# A helical minibinder against Bgt-50459

A phenylalanine on a loop of Bgt-50459, a protein from the powdery mildew fungus Blumeria graminis, is the landmark of this site. Side chains from two helices of the 94-residue starting minibinder gather around its ring.

Target sequence: MKLFTYSEAITLFSILAPVTAMAIHQGPELIAAPNRNSDFSFYCRSGKSYNKNYLMGEVRDAINLIGESRTFLIHPEPFEEVQYQISGEQWFYPLQDGSRDHVVFTRDAQVAGVVHLMIRDNGERYYDPCIIT

Starting binder: MKGLKILKKLMKDSSFQRFVNYFKNMLEEEDDKESQKAVVAYMINQLEKGKEKAEEEYEKTDDKEDKKELKELIKELEKLLKAAEKWKEELEKQ

Predicted complex (target, then binder):
Amino acid sequence: MKLFTYSEAITLFSILAPVTAMAIHQGPELIAAPNRNSDFSFYCRSGKSYNKNYLMGEVRDAINLIGESRTFLIHPEPFEEVQYQISGEQWFYPLQDGSRDHVVFTRDAQVAGVVHLMIRDNGERYYDPCIIT
Amino acid sequence: MKGLKILKKLMKDSSFQRFVNYFKNMLEEEDDKESQKAVVAYMINQLEKGKEKAEEEYEKTDDKEDKKELKELIKELEKLLKAAEKWKEELEKQ
């Protein structure tokens, strides 16, 4: 049991349609991820901006938490709702400085992007990719 | 002093502080009553899942001291859930 919401099917299904639609188009349309060696920042609709150094710190913390068996509330979880051009399993983790922003990363410490949690009028949650800057 | 303060003190775990800040900030950003209800419902869902995971760990663990710590955690999560449910009810009355 390793989902942030403890309901793997529910969380993943909120964006299944985009994943399925991408499979219909010759290869999925994936969001470009920054080069591991480049300098980057992300700007989110929250108005917040996150630079590489900050994001790498959060990713290091998240990776350490993945190995701990007793993290019960805020912990990194596998994340496929937004697909990036990276190798390996995508994880996400809520950012300390952003109430709705989450870093998307791989276990080998590559930052794929940042996503902003949106809530529809009916309470349904979905994630909006932040803009690389 | 609410149940969230008690848990922060007991756990000394930055992830509980992170949990509190995550939802507090999210709620402060919402002006709309329906969106606030949705955020509180999400918080309750996360607390319920955290309690469920802790209960599963309690059943799997044979170490007596670990079971004691897990029992205290489950108890504090129940207090947080009661506080969150009351908060949800207050929002529904507005």

The structures and binding outcomes described here are all computed predictions, not measurements. Each design edits the best binder so far, which we call the parent.

That landmark is target Phe72, met by binder helices 2 and 3. Helix 1 runs from target Leu73 and Ile74 toward Ser99 and Arg100, while helix 2 also reaches target strand residues Leu117 and Arg125.

## Helices 1 and 2 across the site

The first design makes Gln46Glu in helix 2, where the glutamine only grazes target Leu73. The edit appears to improve predicted binding. The pose shifts, Glu46 forms a salt bridge with target Arg125, and helix 2 gains contacts at target Asp121 and Gly123. These gains probably outweigh the like charge of nearby target Glu77. Glu46 is carried forward.

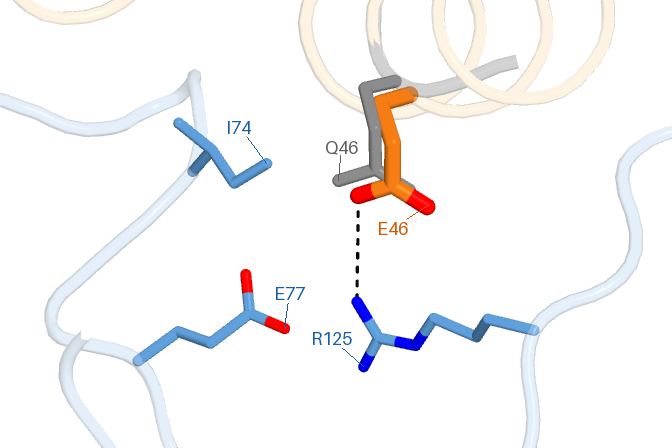
Gln46Glu near target Ile74, Glu77 and Arg125, with the old binder laid onto the new pose, the old side chain gray, the new one orange and target residues blue. Here and below, any dashes link polar atoms that lie close in one sampled model; a bond that most other predictions lack is treated as absent in the text.

Next comes Tyr22Arg/Met26Ile/Glu57His/Leu77Ile. In helix 1, Tyr22 lies against target Ile74, His75 and Pro94 and hydrogen-bonds to His102, while Met26 touches target Arg100 and Leu117. Glu57 in helix 2 meets target Phe72, and Leu77 in helix 3 meets target Leu73. Modelled in the complex, this variant is seemingly a stronger binder, and it becomes the parent.

In the shifted pose, Arg22 rests on target Pro94 and Ser99, Ile26 on target Ser99 and Arg100, and His57 on target Thr71. Ile77 has no stable partner. This design alone cannot assign credit among the four.

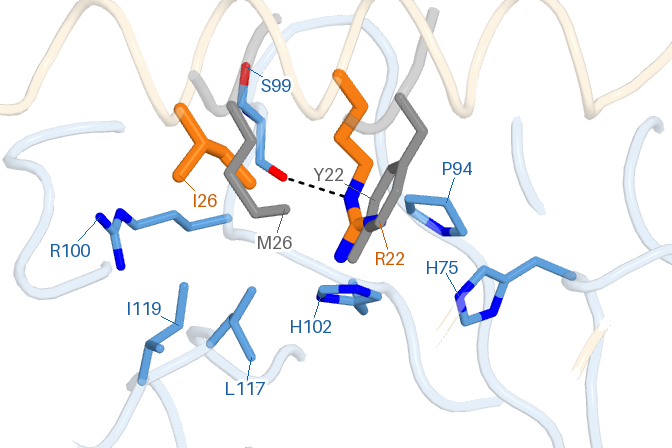
Tyr22Arg and Met26Ile among target Pro94, Ser99, Arg100 and His102.

Ser15Ala/Phe19Met/Ala38Ile changes a serine hydrogen-bonded to the backbone of target His75, a ring on target Ile74 and an alanine against target Asp121. Once these edits are made, the binder is expected to grip far more loosely than the parent. No reliable pose emerges, so we cannot separate lost helix 1 contacts from possible crowding at helix 2.

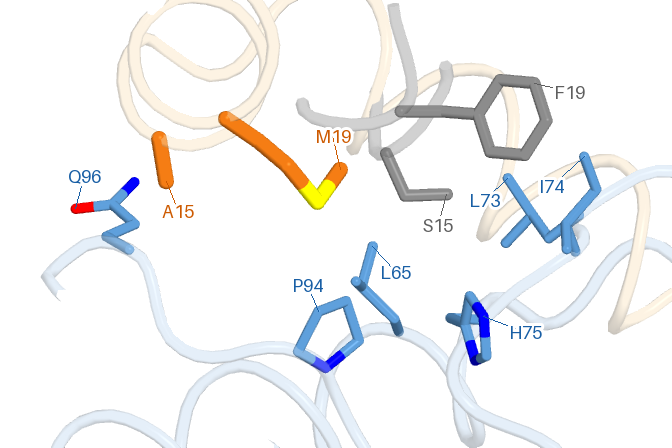
Ser15Ala and Phe19Met, overlaid on the parent's pose, near target Leu73, Ile74 and His75.

Tyr42Leu replaces a helix 2 ring that spans target Leu117, Ile119, Gly123 and Arg125. Under this edit, predicted affinity goes down. Leucine keeps only Arg125 of those partners, suggesting that this stretch of strand needs a broad aromatic face to cover it.

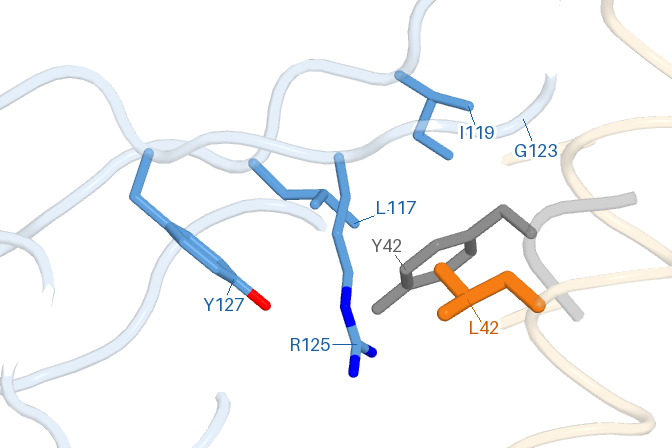
Tyr42Leu opposite target Leu117, Ile119, Gly123 and Arg125.

## Around target Ser99 and Arg100

Ile26Tyr alters the helix 1 residue lying on target Ser99 and Arg100. The computed verdict is greatly reduced binding. The variant cannot be placed with confidence, but a long, rigid ring may simply be too large here.

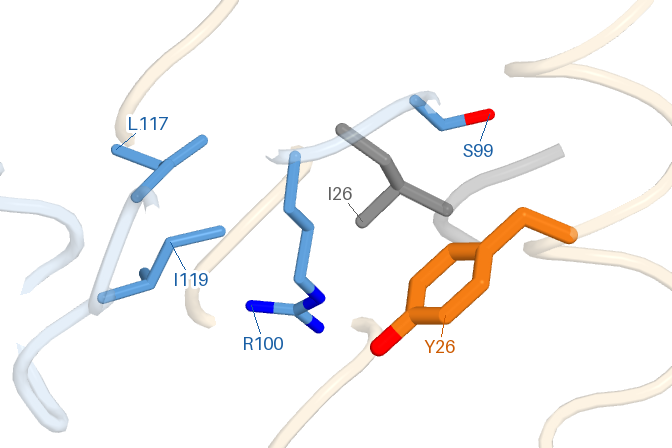
Ile26Tyr, overlaid on the parent's pose, beside target Ser99 and Arg100.

Arg22Lys exchanges one basic side chain for another against target Pro94 and Ser99. Predicted affinity shows a steep decline from the parent, with no dependable pose. Positive charge alone seems insufficient, and arginine's reach or its flat, hydrogen-bonding guanidinium group may be what counts.

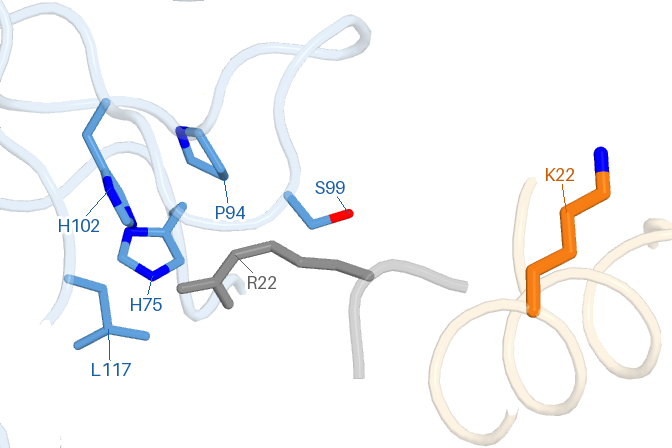
Arg22Lys, overlaid on the parent's pose, near target Pro94, Ser99 and His102.

In Phe16Leu/Arg22Ile/Lys53Gly, the outgoing phenylalanine touches target Leu73, the arginine touches target Pro94 and Ser99, and the helix 2 lysine pairs with target Glu77. Together the edits appear to impair predicted binding severely, leaving the pose uncertain. Losing the arginine could contribute, as could losing a salt bridge or putting glycine in a helix.

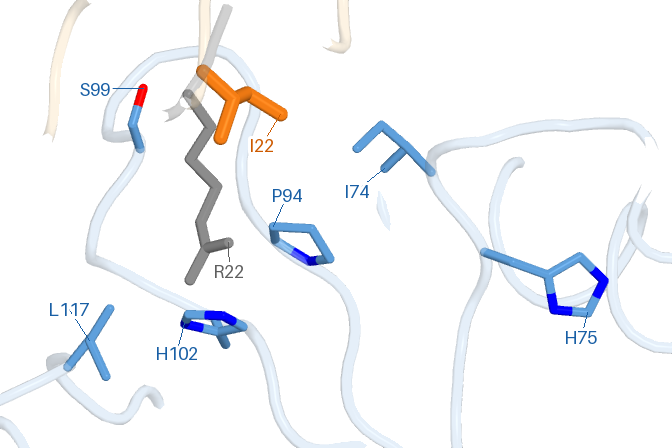
Arg22Ile with target Pro94, Ser99 and His102.

Glu30Arg reverses the charge of a residue in the loop after helix 1 that forms a salt bridge with target Arg100. As modelled, the variant seems a much weaker binder. There are no trustworthy contacts to inspect, though exchanging attraction for repulsion is a plausible cause.

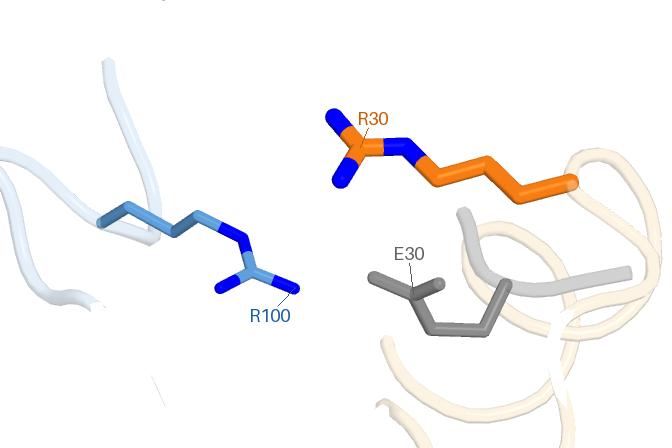
Glu30Arg, overlaid on the parent's pose, beside target Arg100.

Ser15Gln/Phe16Val/Arg18Val/Arg22Glu rewrites much of helix 1's contact face. Binder Ser15 bonds to the backbone of target His75, Phe16 touches target Leu73, and Arg22 touches target Pro94 and Ser99. Binder Arg18 pairs with target Glu58, lies against Gln96, and hydrogen-bonds to Tyr93 and the Pro94 backbone.

With these edits, the predicted grip is far looser than the parent's, and no pose is convincing. Removing both arginines probably dismantles a polar network, although no single edit can be blamed.

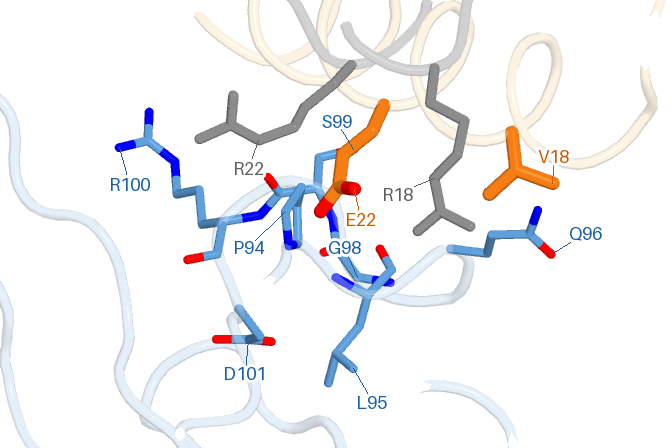
Arg18Val and Arg22Glu, overlaid on the parent's pose, near target Pro94, Gln96, Ser99 and Asp101.

Glu30Tyr puts a neutral ring in place of the acid paired with target Arg100. Computed affinity falls sharply, again without a reliable pose. Since neutral and positive replacements both fare badly, loss of the carboxylate is a likelier common cause than repulsion.

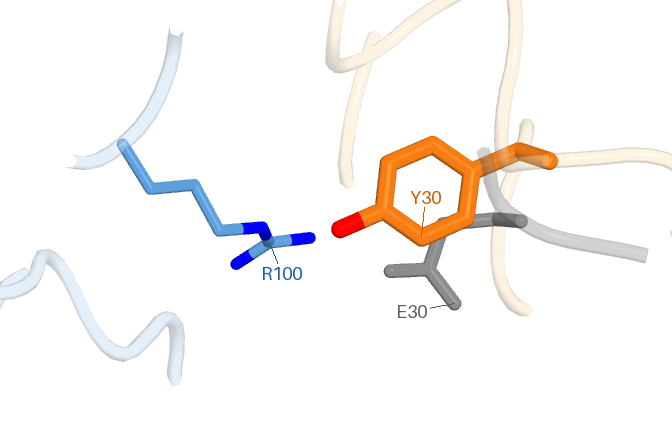
Glu30Tyr, overlaid on the parent's pose, beside target Arg100.

## The target's Asp121 turn, Phe72 loop and the strands between

Ala38Asn enlarges a small helix 2 residue that sits against target Asp121. The prediction here is reduced binding. Asn38 hydrogen-bonds to that residue's backbone and touches target Gly123, but the pose shifts and binder Tyr42 loses target Ile119 and Gly123. The new bond apparently does not repay the lost packing.

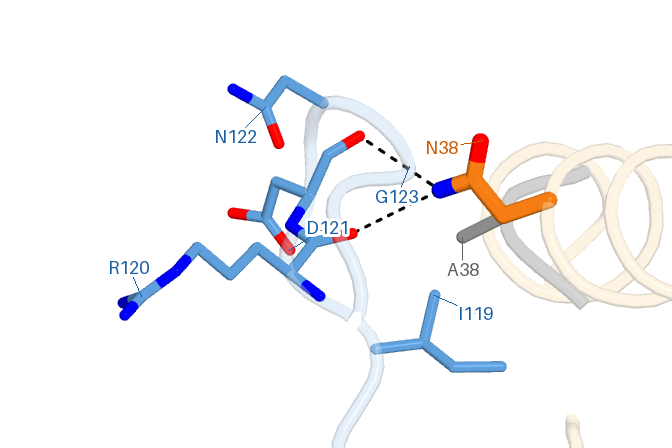
Ala38Asn at target Asp121, Asn122 and Gly123.

Phe16Leu/Gly50Ile/Leu73Phe involves all three contacting helices. Binder Phe16 rests on target Leu73, Gly50 skims target Phe72 and Ile74, and the binder's own Leu73 meets target Phe72. Modelled affinity declines from the parent's. Leu16 and Ile50 now both touch target Ile74, Phe73 moves to target Leu73, and binder Arg18 loses its salt bridge. The redistributed bulk may seat the loop less well.

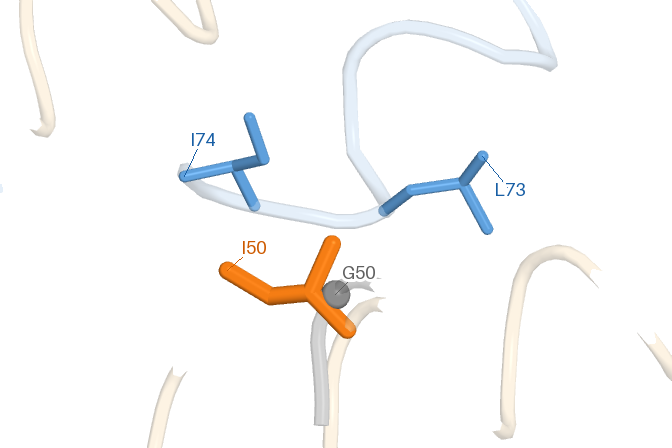
Gly50Ile next to target Leu73 and Ile74.

Arg22Tyr restores the starting residue where arginine contacts target Pro94 and Ser99. The edit appears to impair predicted binding. Tyrosine packs against target Ile74, Pro94 and His102 and regains its hydrogen bond to His102, yet binder Ile26 loses target Ser99 as the pose shifts. This isolates an advantage for arginine, perhaps in how it seats helix 1 against that loop.

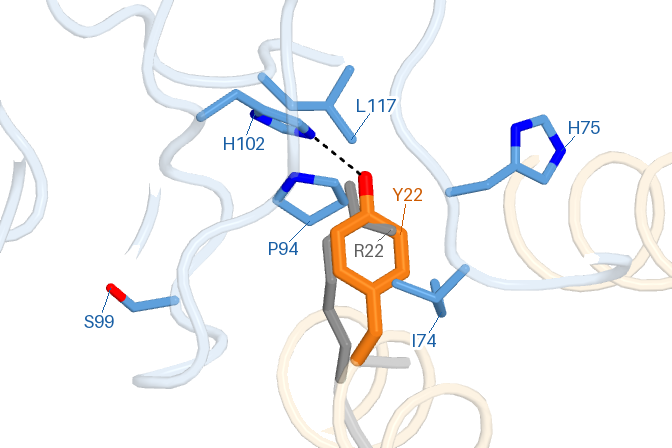
Arg22Tyr among target Ile74, Pro94, Ser99 and His102.

Lys53Trp replaces the helix 2 lysine that forms a salt bridge with target Glu77. In the model, this variant is seemingly a far weaker binder, with no well-defined pose. The indole may crowd the target's Phe72 loop, and the lysine may have been easing repulsion between binder Glu46 and target Glu77.

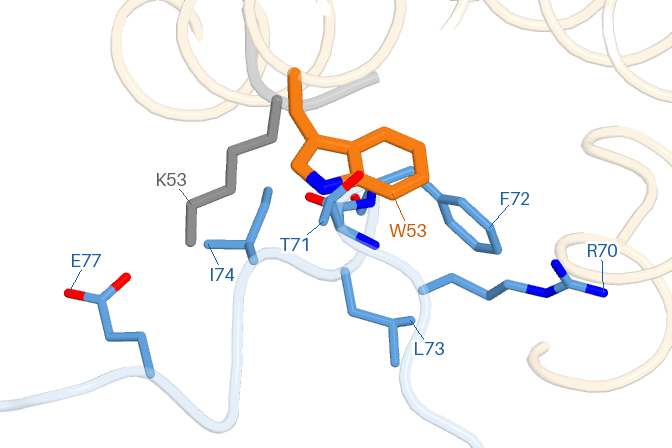
Lys53Trp, overlaid on the parent's pose, near target Phe72, Ile74 and Glu77.

Asp13Phe/Phe16Ile/Ala41Ile changes an aspartate with no lasting target contact, the ring on target Leu73, and a helix 2 alanine that brushes target Asn122 and Gly123. With these edits, the binder is expected to grip more tightly than the parent, and all three are kept.

Ile41 packs against target Gly123, while Phe13 finds no steady partner and Ile16 only grazes target Leu73. In the shifted pose, binder Leu47 reaches target Leu73 and binder Asn25 bonds to target Ser99, although Arg18 loses its salt bridge to target Glu58. Better filling at the turn is a plausible explanation, but Ile41 is never tested alone.

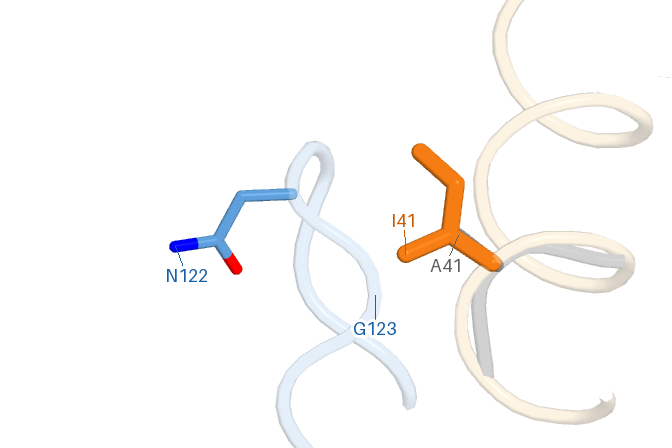
Ala41Ile beside target Asn122 and Gly123.

Phe19Tyr/Glu46Asp/Leu47Met/Leu70Tyr starts from this new parent. Binder Phe19 covers target Leu73 and Ile74, Glu46 pairs with target Arg125, Leu47 touches target Leu73, and Leu70 in helix 3 touches target Phe72. Under these edits, predicted affinity goes down, so the parent stays.

Tyr19 keeps only target Ile74, the shorter Asp46 loses the salt bridge, and Met47 makes no steady contact. Tyr70 merely skims target Arg70 and Thr71, while binder Lys53 and Ala54 also leave target Phe72. Several losses probably add up.

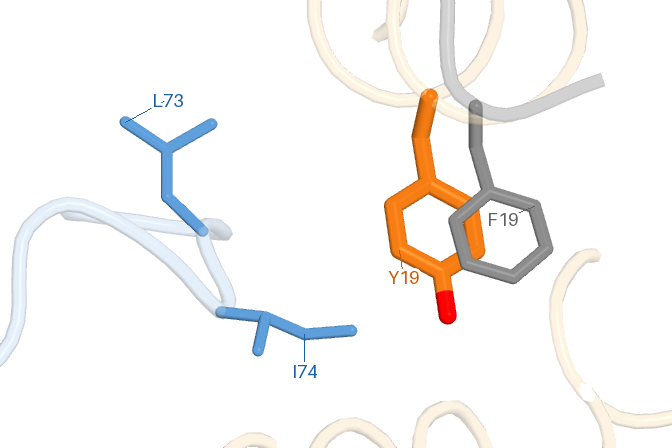
Phe19Tyr against target Leu73 and Ile74.

## The interface as a whole

The best design carries Asp13Phe/Phe16Ile/Tyr22Arg/Met26Ile/Ala41Ile/Gln46Glu/Glu57His/Leu77Ile. It is predicted to bind far better than the starting binder, with a confidently modelled interface.

Final binder: MKGLKILKKLMKFSSIQRFVNRFKNILEEEDDKESQKAVVIYMINELEKGKEKAEEHYEKTDDKEDKKELKELIKEIEKLLKAAEKWKEELEKQ

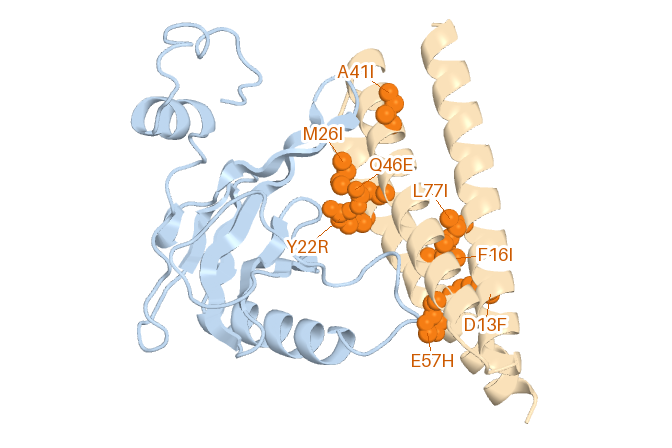
The final complex, with the target pale blue, the binder pale orange and side chains that differ from the start as orange spheres.

The predictions favor a binder that surrounds target Phe72 with Lys53, Ala54, His57, Leu70 and Leu73, and covers the adjoining target Leu73 and Ile74 with nonpolar residues such as Phe19 and Leu47. Along the target's strands and turn, they favor a broad aromatic at binder position 42, a small residue at 38, and a glutamate at 46 that reaches target Arg125. Isoleucine fits at 41, though its own contribution is unresolved.

On the helix 1 side, the preferred residues are arginine at 22, isoleucine over tyrosine at 26, and an acid at 30 facing target Arg100. Binder Arg18 hydrogen-bonds to target Tyr93, but its salt bridge seems dispensable.

The predictions argue against large rings at binder positions 26 and 53, removing the acid at 30, and trading Tyr42's packing for a new hydrogen bond. They also argue against treating lysine as a substitute for arginine at 22.